The surface covered by this nanobody lies on the tRNA-binding domain of the phenylalanine–tRNA ligase beta subunit from Thermotoga maritima. It consists mostly of loops, with a little helix, and mixes hydrophobic side chains with acidic and basic ones. Nothing here is measured: all structures and effects on binding are computed predictions.

Target sequence: FNVSGEIITARVIERFDHPASEKLIVCKVDTGKRIYTVITADKTVNEGDYVILALEGATLNNGLKIEPREFKGVISEGMLCSLEELGLEEKSDRVYRFPDPVELGVNVV

Starting nanobody: DVQLVESGGGLVQAGGSLRLSCAASGFTFSDHEMYWGRQAPGKGREWVSGINPSGSKTYYASSVKGRFTISRDNAKNTLYLQMNNLKPEDTALYYCATDDDSSGQPGYWKEYWGQGTQVTVSS

Predicted structure:
């Protein structure tokens, strides 16, 4: 794998429209230990989805290093991963969702 | 190639006004959200204001709301920022920006930024 760092299972517990962008949503994402604010452009992500969250310090397959970032006035504390970013598919344009509930806070790398 | 060229910065006394312009090329301007950011010396870049593709919705950071007005002219591919009642804390390099959402990644997108135009507000 070309990925490293804290990349863990999590659950979306809230989603709402970004206050300053028509293309972004803001998610509250629960890792079992802490709730993070995370922004994504994938508007198909919904409350109850089980997702893969990359946290500060993680390095993804494309070489992106995850740091907290401001997106149009809102701080995003991590990234909801697609399979492409994990190196499991060559192309994926959607946030990965587990088909069944999974234990939260489990490192997937 | 995406190109964003800011102009209109300068030195102004507190309480004064400036109007910034951003000439855009290399993409379909009318299809993109546009925004202004700024960077004070020794600090990170911060978002200031945004506008949707049609210009019908505008957004402002709390620090500038009521003082700054963002607008766009899609026929001229130009983004504007009218800055009124300027304060010394508004001193910064101001950048015009847009996102490149052609990457196809939901959690990552490339940002395009201009070179910036300096605004200096004296007390």
């Amino acid at each position: 794998f070309n990925v490293s760092g804290e990349i863990i299972t999590a659950r979306v517990i809230e989603r709402f429209d970004h206050p300053a962008s028509e293309k972004l949503i803001v998610c509250k994402v629960d890792t079992g230990k802490r709730i993070y604010t995370v922004i994504t452009a994938d508007k198909t992500v919904n409350e109850g989805d089980y997702v893969i969250l990359a946290l500060e310090g993680a390095t993804l397959n494309n070489g992106l290093k995850i740091e907290p970032r401001e997106f149009k006035g809102v701080i995003s504390e991590g990234m909801l991963c697609s399979l492409e970013e994990l190196g499991l598919e060559e192309k994926s344009d959607r946030v990965y969702r587990f088909p069944d509930p999974v234990e939260l806070g489990v490192n997937v790398v | 190639d995406v190109q964003l060229v800011e102009s209109g910065g300068g030195l102004v006394q507190a309480g004064g006004s400036l109007r910034l312009s951003c000439a855009a090329s290399g993409f379909t301007f009318s299809d993109h959200e546009m925004y202004w950011g700024r960077q004070a010396p020794g600090k990170g870049r911060e978002w200031v204001s945004g506008i949707n593709p049609s210009g019908s919705k505008t957004y402002y950071a709390s620090s500038v709301k009521g003082r700054f007005t963002i607008s766009r002219d899609n026929a001229k591919n130009t983004l504007y920022l009218q800055m009124n009642n300027l304060k010394p804390e508004d001193t910064a390099l101001y950048y015009c920006a847009t996102d490149d959402d052609s990457s196809g990644q939901p959690g990552y997108w490339k940002e395009y930024w201009g070179q910036g135009t300096q605004v200096t507000v004296s007390s």

Residues are numbered sequentially along each chain, without an antibody scheme. Each mutant carries substitutions in the binder and is built from, and compared with, the current lead, which is initially the starting nanobody.

The first mutant changes glycine 107 to isoleucine and tyrosine 108 to glutamate in CDR3, the third binding loop. Gly107 only grazes target Thr40, Met79 and Leu80, while Tyr108 rests against target Leu64. With both substitutions in place, the binder is predicted to match the current lead. Ile107 meets target Met79, and its backbone hydrogen-bonds to Arg69. Glu108 still touches target Leu64 but sits near the like charge of Glu85, so a gain and a penalty may cancel.

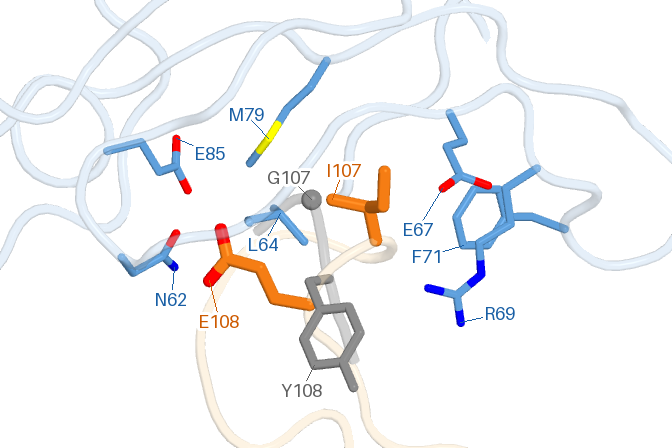
Glycine 107 to isoleucine and tyrosine 108 to glutamate near target Leu64, Arg69, Met79 and Glu85, with the old binder overlaid on the new pose (old side chains gray, new orange, target blue). Here and below, any dashes link polar atoms that lie close in one sampled model; the text follows the consensus of the predictions, so the two can differ.

Changing tyrosine 108 to alanine removes the ring that lies against target Leu64. The computed verdict is neutral for binding. Ala108 hardly reaches the target, while binder Gln105 gains contacts with target Thr40, Met79 and Glu85. The ring seems dispensable, perhaps because the loop compensates.

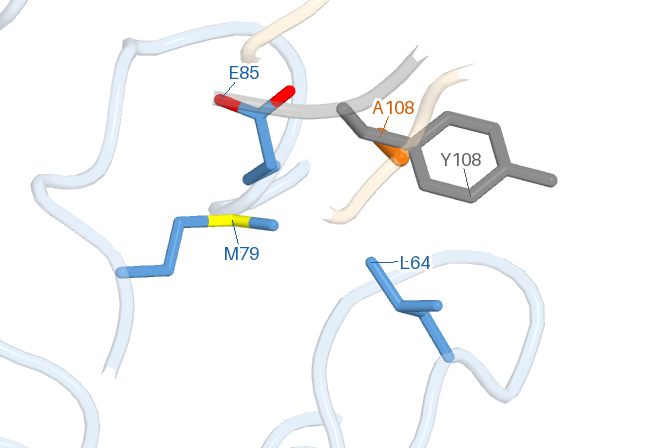
Tyrosine 108 to alanine, with target Leu64, Met79 and Glu85.

Aspartate 99 to glutamate lengthens a CDR3 acid that forms salt bridges with target Lys23 and Lys72. When it is introduced into the current lead, predicted binding holds steady. Glu99 keeps the bridge to Lys72 and lets go of Lys23, a loss that new contacts farther along CDR3 may offset.

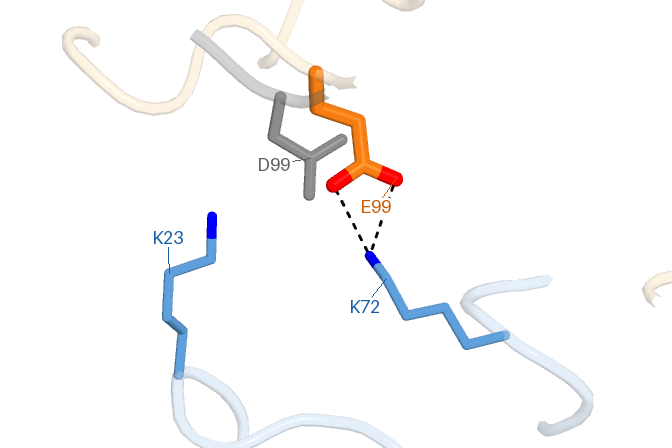
Aspartate 99 to glutamate, with target Lys23 and Lys72.

In CDR2, tyrosine 59 to asparagine replaces a ring lying over target Pro19 and Ala20. The substitution has a neutral influence on modelled binding. Asn59 still touches Ala20 and hydrogen-bonds to the backbone of Pro19, apparently a fair exchange of nonpolar for polar contact.

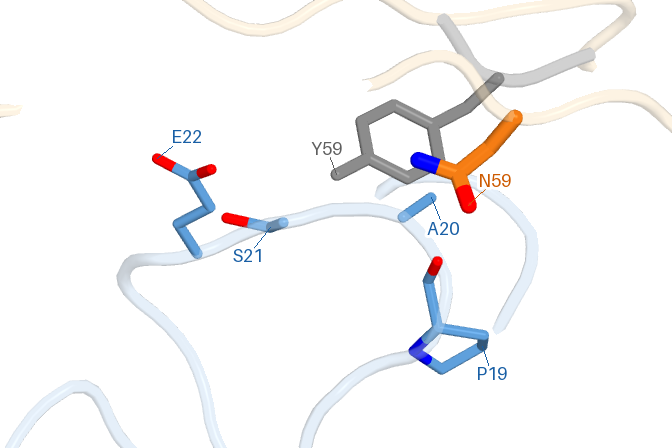
Tyrosine 59 to asparagine, beside target Pro19 and Ala20.

The next mutant changes glutamate 33 to lysine and tyrosine 35 to threonine in CDR1. Glu33 hydrogen-bonds to target Ser21 and the Glu22 backbone and pairs with Lys72, against which binder Tyr35 also rests. In the prediction, the pair appears to compromise binding severely. No reliable bound arrangement emerges. A positive charge facing target Lys72 is a plausible cause, but the loss of the tyrosine could also matter.

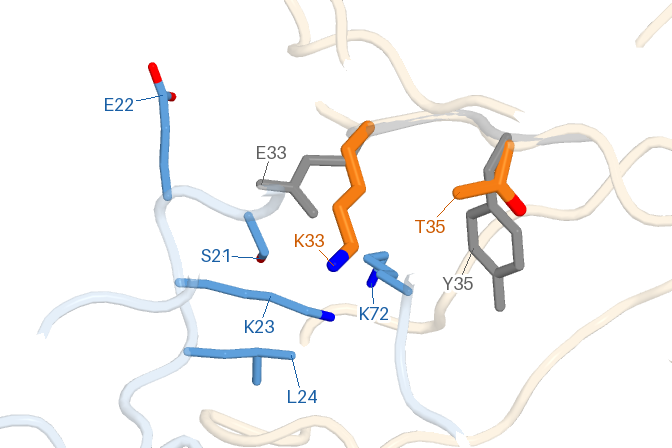
Glutamate 33 to lysine and tyrosine 35 to threonine, overlaid on the earlier pose, with target Ser21, Glu22 and Lys72.

Aspartate 99 to tryptophan comes with glutamine 105 to histidine. Asp99 bridges target Lys23 and Lys72, while Gln105, also in CDR3, hydrogen-bonds to Glu84 and touches Glu85 on the target's helix. This mutant is expected to perform like the current lead. Trp99 lies against target Lys23, Leu24 and Phe71, and His105 hydrogen-bonds to target Glu85. Added nonpolar contact may make up for the lost salt bridges.

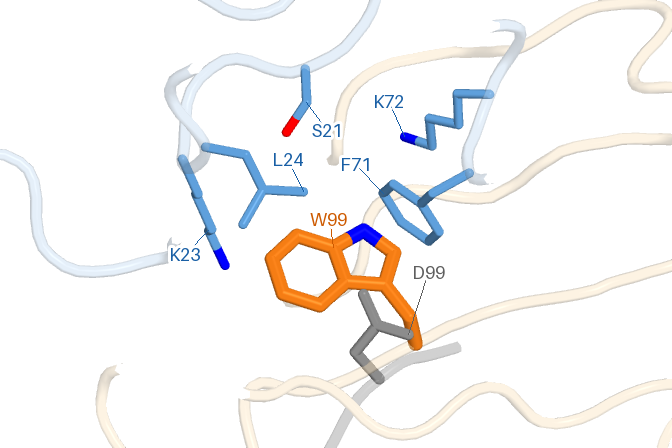
Aspartate 99 to tryptophan, with target Lys23, Leu24, Phe71 and Lys72.

Proline 53 to serine, in CDR2, and glycine 107 to asparagine alter residues that merely brush the target, the former at Glu22 and the latter around Met79. With these in place, the binder matches the current lead in predicted binding. Ser53 makes no lasting contact, while Asn107 touches target Met79 and hydrogen-bonds to the Leu80 backbone. Binder Lys57 loses its salt bridge to target Glu22, possibly cancelling that gain.

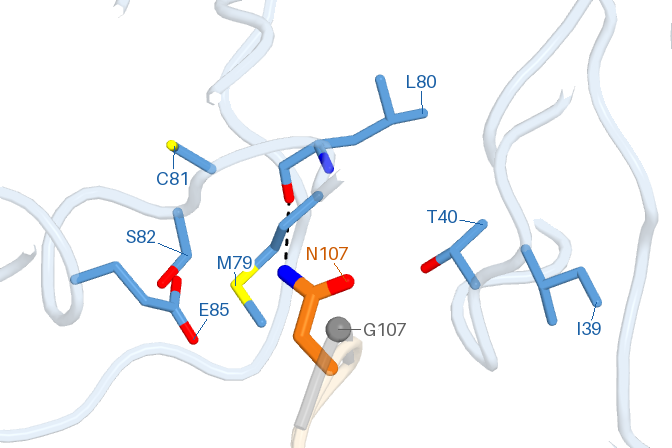
Glycine 107 to asparagine, with target Thr40, Met79 and Leu80.

Glutamate 33 to phenylalanine and tyrosine 59 to valine replace, respectively, the polar partner of target Ser21 and Lys72 and the ring over target Pro19 and Ala20. The predicted verdict is strongly destabilizing for binding. The mutant cannot be placed on the target with confidence. Since position 59 tolerates asparagine, suspicion falls on the loss of Glu33, although valine is not tested alone.

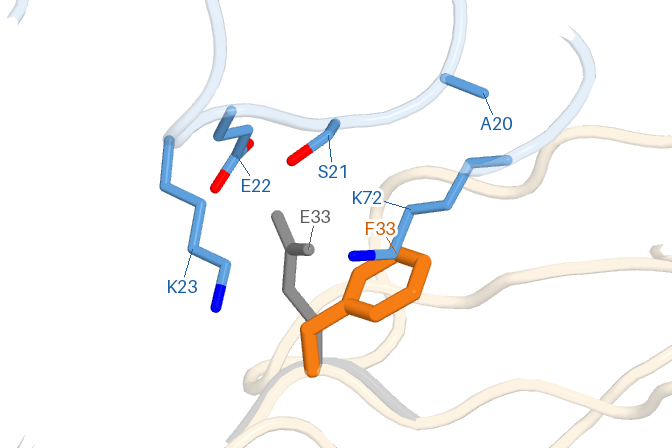
Glutamate 33 to phenylalanine, overlaid on the earlier pose, with target Ser21, Glu22 and Lys72.

Tyrosine 108 to valine puts a small branched side chain where the ring meets target Leu64. When it is introduced, computed binding holds steady. Val108 only skims target Leu64, Met79 and Glu85, again suggesting that the ring contributes little.

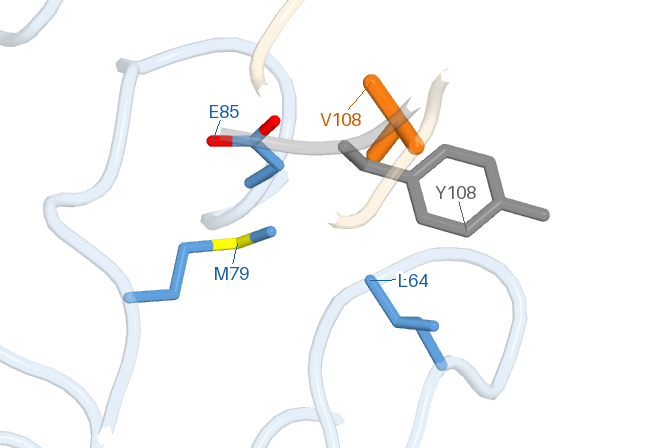
Tyrosine 108 to valine, with target Leu64, Met79 and Glu85.

Another mutant combines asparagine 52 to glutamate in CDR2 with glutamate 111 to tyrosine in CDR3. Asn52 hydrogen-bonds to target Glu22, and Glu111 forms a salt bridge with target Arg69. Together the substitutions strongly disfavor predicted binding. With no dependable complex to inspect, the cause is uncertain: the new acid may repel target Glu22, the lost bridge may matter, or both.

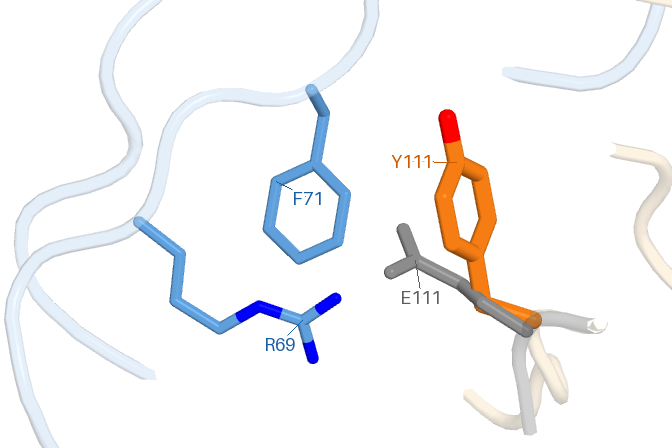
Glutamate 111 to tyrosine, overlaid on the earlier pose, with target Arg69 and Phe71.

Tryptophan 109 to tyrosine shrinks a CDR3 ring seated on the hydrophobic patch of target Leu24, Ala41 and Phe71. As modelled, the substitution appears to be neutral. Tyr109 retains only the contact with Leu24, so a smaller aromatic side chain seems sufficient.

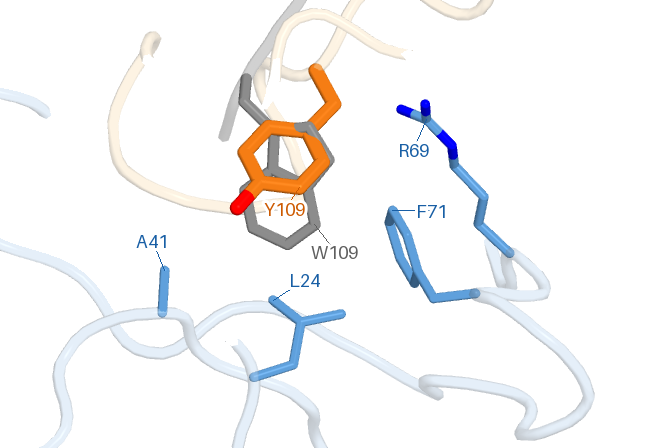
Tryptophan 109 to tyrosine, with target Leu24, Ala41 and Phe71.

Glutamine 105 to arginine places a positive charge where the amide meets target Glu84 and Glu85. The resulting binder is predicted to perform like the current lead. Arg105 forms salt bridges with both acids, touches target Met79 and hydrogen-bonds to the Ser92 backbone. However, binder Glu111 loses its bridge to target Arg69, so a local gain may be paid for elsewhere in the loop.

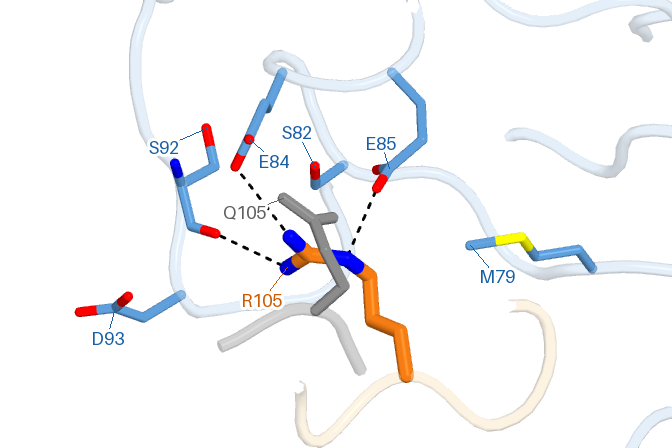
Glutamine 105 to arginine, with target Met79, Glu84, Glu85 and Ser92.

Tryptophan 109 to glutamate exchanges the ring on target Leu24, Ala41 and Phe71 for an acid. With it in place, the binder is predicted to underperform the current lead. Glu109 makes only glancing contact. Taken with the tolerated tyrosine, this suggests that the patch needs nonpolar cover, which a carboxylate that prefers water cannot supply.

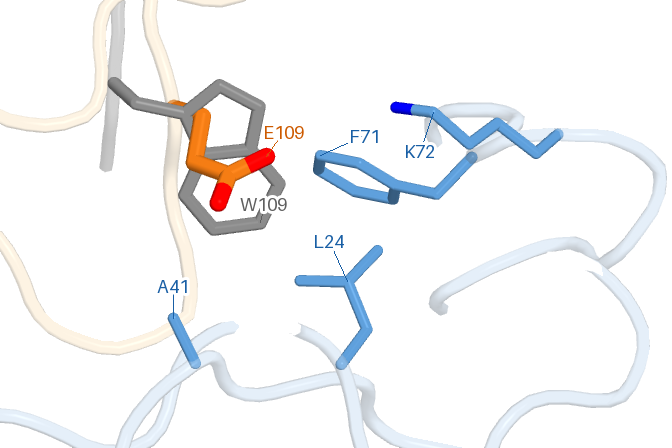
Tryptophan 109 to glutamate, with target Leu24, Ala41 and Phe71.

Glutamate 33 to glycine removes the side chain that engages target Ser21 and Lys72, while tyrosine 108 to tryptophan enlarges the ring on target Leu64. The computed verdict on the pair is heavily destabilizing for binding. No trustworthy pose is found. Each mutant lacking Glu33 fares similarly, which points to its polar network, though each also carries another substitution.

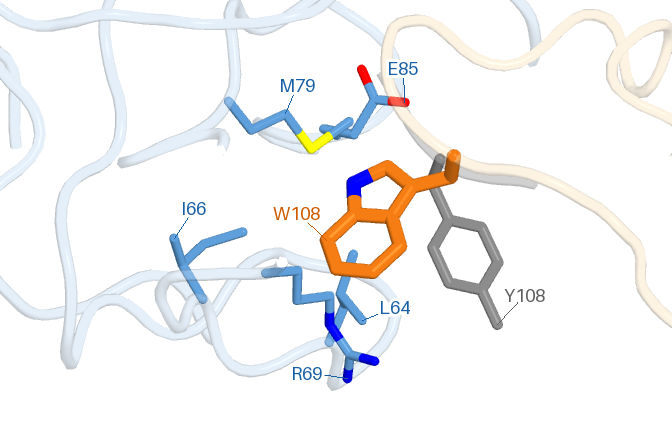
Tyrosine 108 to tryptophan, with target Leu64, Ile66, Arg69 and Met79.

Within CDR3, aspartate 101 to glutamate accompanies glutamine 105 to asparagine. Asp101 scarcely reaches target Lys23, and Gln105 contacts target Glu84 and Glu85. When both substitutions are introduced, predicted binding improves, and this mutant becomes the current lead. Glu101 lies against target Lys23 and forms a salt bridge with it, while Asn105 touches target Met79 and hydrogen-bonds to the Leu80 backbone. The backbone of binder Trp109 also gains a hydrogen bond to target Arg69. The longer acid may reach better and the shorter amide may fit better, but their contributions cannot be separated.

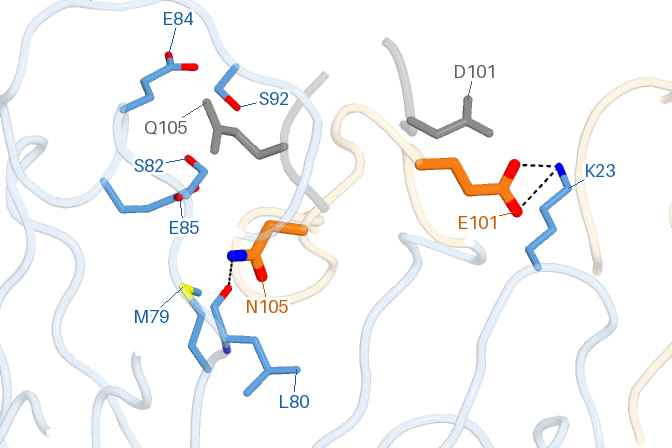
Aspartate 101 to glutamate and glutamine 105 to asparagine, with target Lys23, Met79, Leu80, Glu84 and Glu85.

Tyrosine 108 to methionine is made in this new lead, where the tyrosine touches target Asn62, Leu64 and Glu85 and hydrogen-bonds to that glutamate. The substitution has a neutral influence on expected binding. Met108 keeps only the contact with Asn62, and the backbone of binder Gly104 gains a hydrogen bond to target Thr40. Even with its added contacts, the tyrosine seems replaceable.

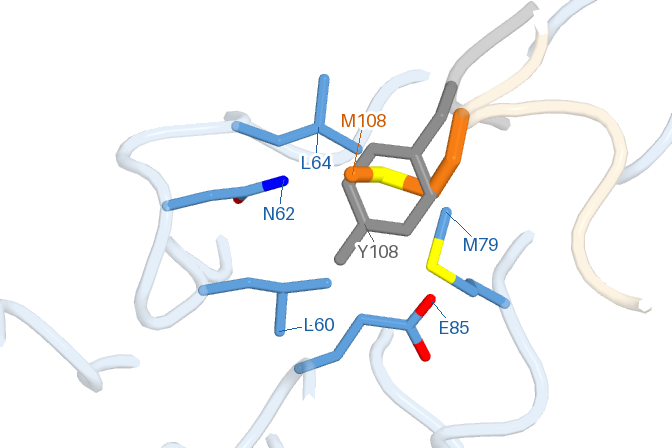
Tyrosine 108 to methionine, with target Asn62, Leu64 and Glu85.

Tyrosine 108 to arginine replaces the same ring, beside target Asn62, Leu64 and Glu85, with a long basic side chain. In the prediction it appears to boost binding, and it is carried forward into the current lead. Arg108 forms salt bridges with target Glu84 and Glu85 and lies along the latter. The hydrogen bond from binder Gly104 appears too, but methionine gives that without benefit. Charge pairing is the likelier explanation, since alanine, valine and methionine offer none and are all neutral in effect.

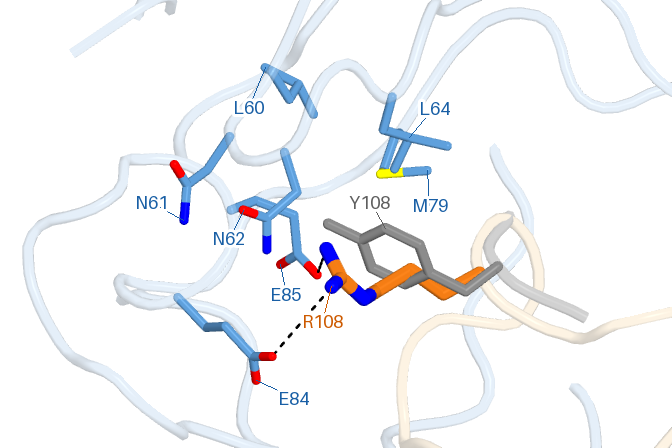
Tyrosine 108 to arginine, with target Asn62, Leu64, Glu84 and Glu85.

Glycine 107 to tyrosine adds a large ring at a position whose backbone now hydrogen-bonds to target Arg69. This mutant is predicted to outperform the current lead, and takes its place. Tyr107 keeps that bond and settles among target Ile66, Arg69, Phe71, Ser76, Gly78 and Met79, hydrogen-bonding to the Ser76 side chain and the backbones of Ser76 and Gly78. Binder Asp31 gives up a backbone hydrogen bond to target Lys23. The tyrosine probably fills a pocket and satisfies its polar groups in a way that isoleucine and asparagine do not, although those were tested with other substitutions in an earlier lead.

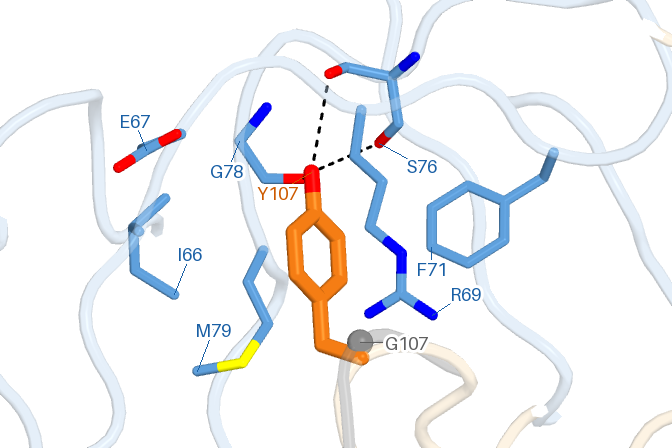
Glycine 107 to tyrosine, with target Ile66, Arg69, Phe71, Ser76, Gly78 and Met79.

The best design overall therefore combines aspartate 101 to glutamate, glutamine 105 to asparagine, glycine 107 to tyrosine and tyrosine 108 to arginine, all in CDR3. Its predicted binding is far better than that of the starting nanobody, and its interface is modelled with confidence.

Final sequence: DVQLVESGGGLVQAGGSLRLSCAASGFTFSDHEMYWGRQAPGKGREWVSGINPSGSKTYYASSVKGRFTISRDNAKNTLYLQMNNLKPEDTALYYCATDDESSGNPYRWKEYWGQGTQVTVSS

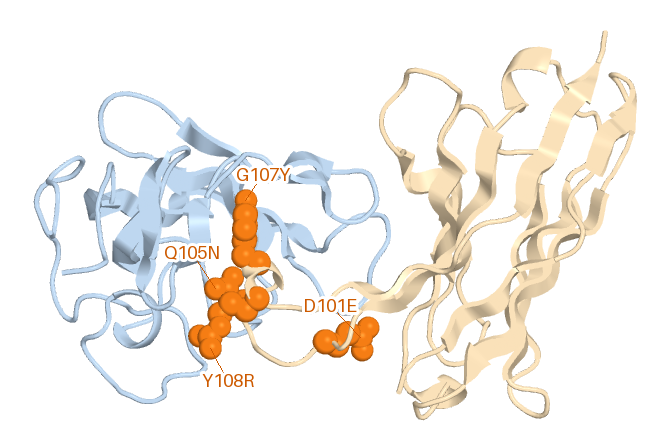
The whole final complex, with the target pale blue, the binder pale orange and the side chains that differ from the start as orange spheres.

The predictions favor a binder that preserves its polar contacts around target Ser21, Glu22 and Lys72. Binder Glu33, Asn52 and Lys57 supply these, while Tyr35, Tyr59 and the framework residue Trp47 cover neighboring surface. In CDR3, they favor a tyrosine at 107 for the pocket beside target Phe71 and Met79, an arginine at 108 for the acidic helix, and an aromatic residue at 109 over target Leu24. Glutamate at 101, reaching target Lys23, and asparagine at 105, which ends up against target Met79 and Glu85, are favored as a pair. Binder Pro106 adds nonpolar contact, and Glu111 pairs with target Arg69.

Binder positions 59 and 99 appear to allow some variety. The predictions argue against an acid at 109 and, less certainly because the evidence comes from double mutants, against replacing Glu33 or combining an acid at 52 with the loss of Glu111. Overall, they favor keeping the CDR1 and CDR2 contacts intact while giving CDR3 side chains that fill the target's pocket and complement its charges.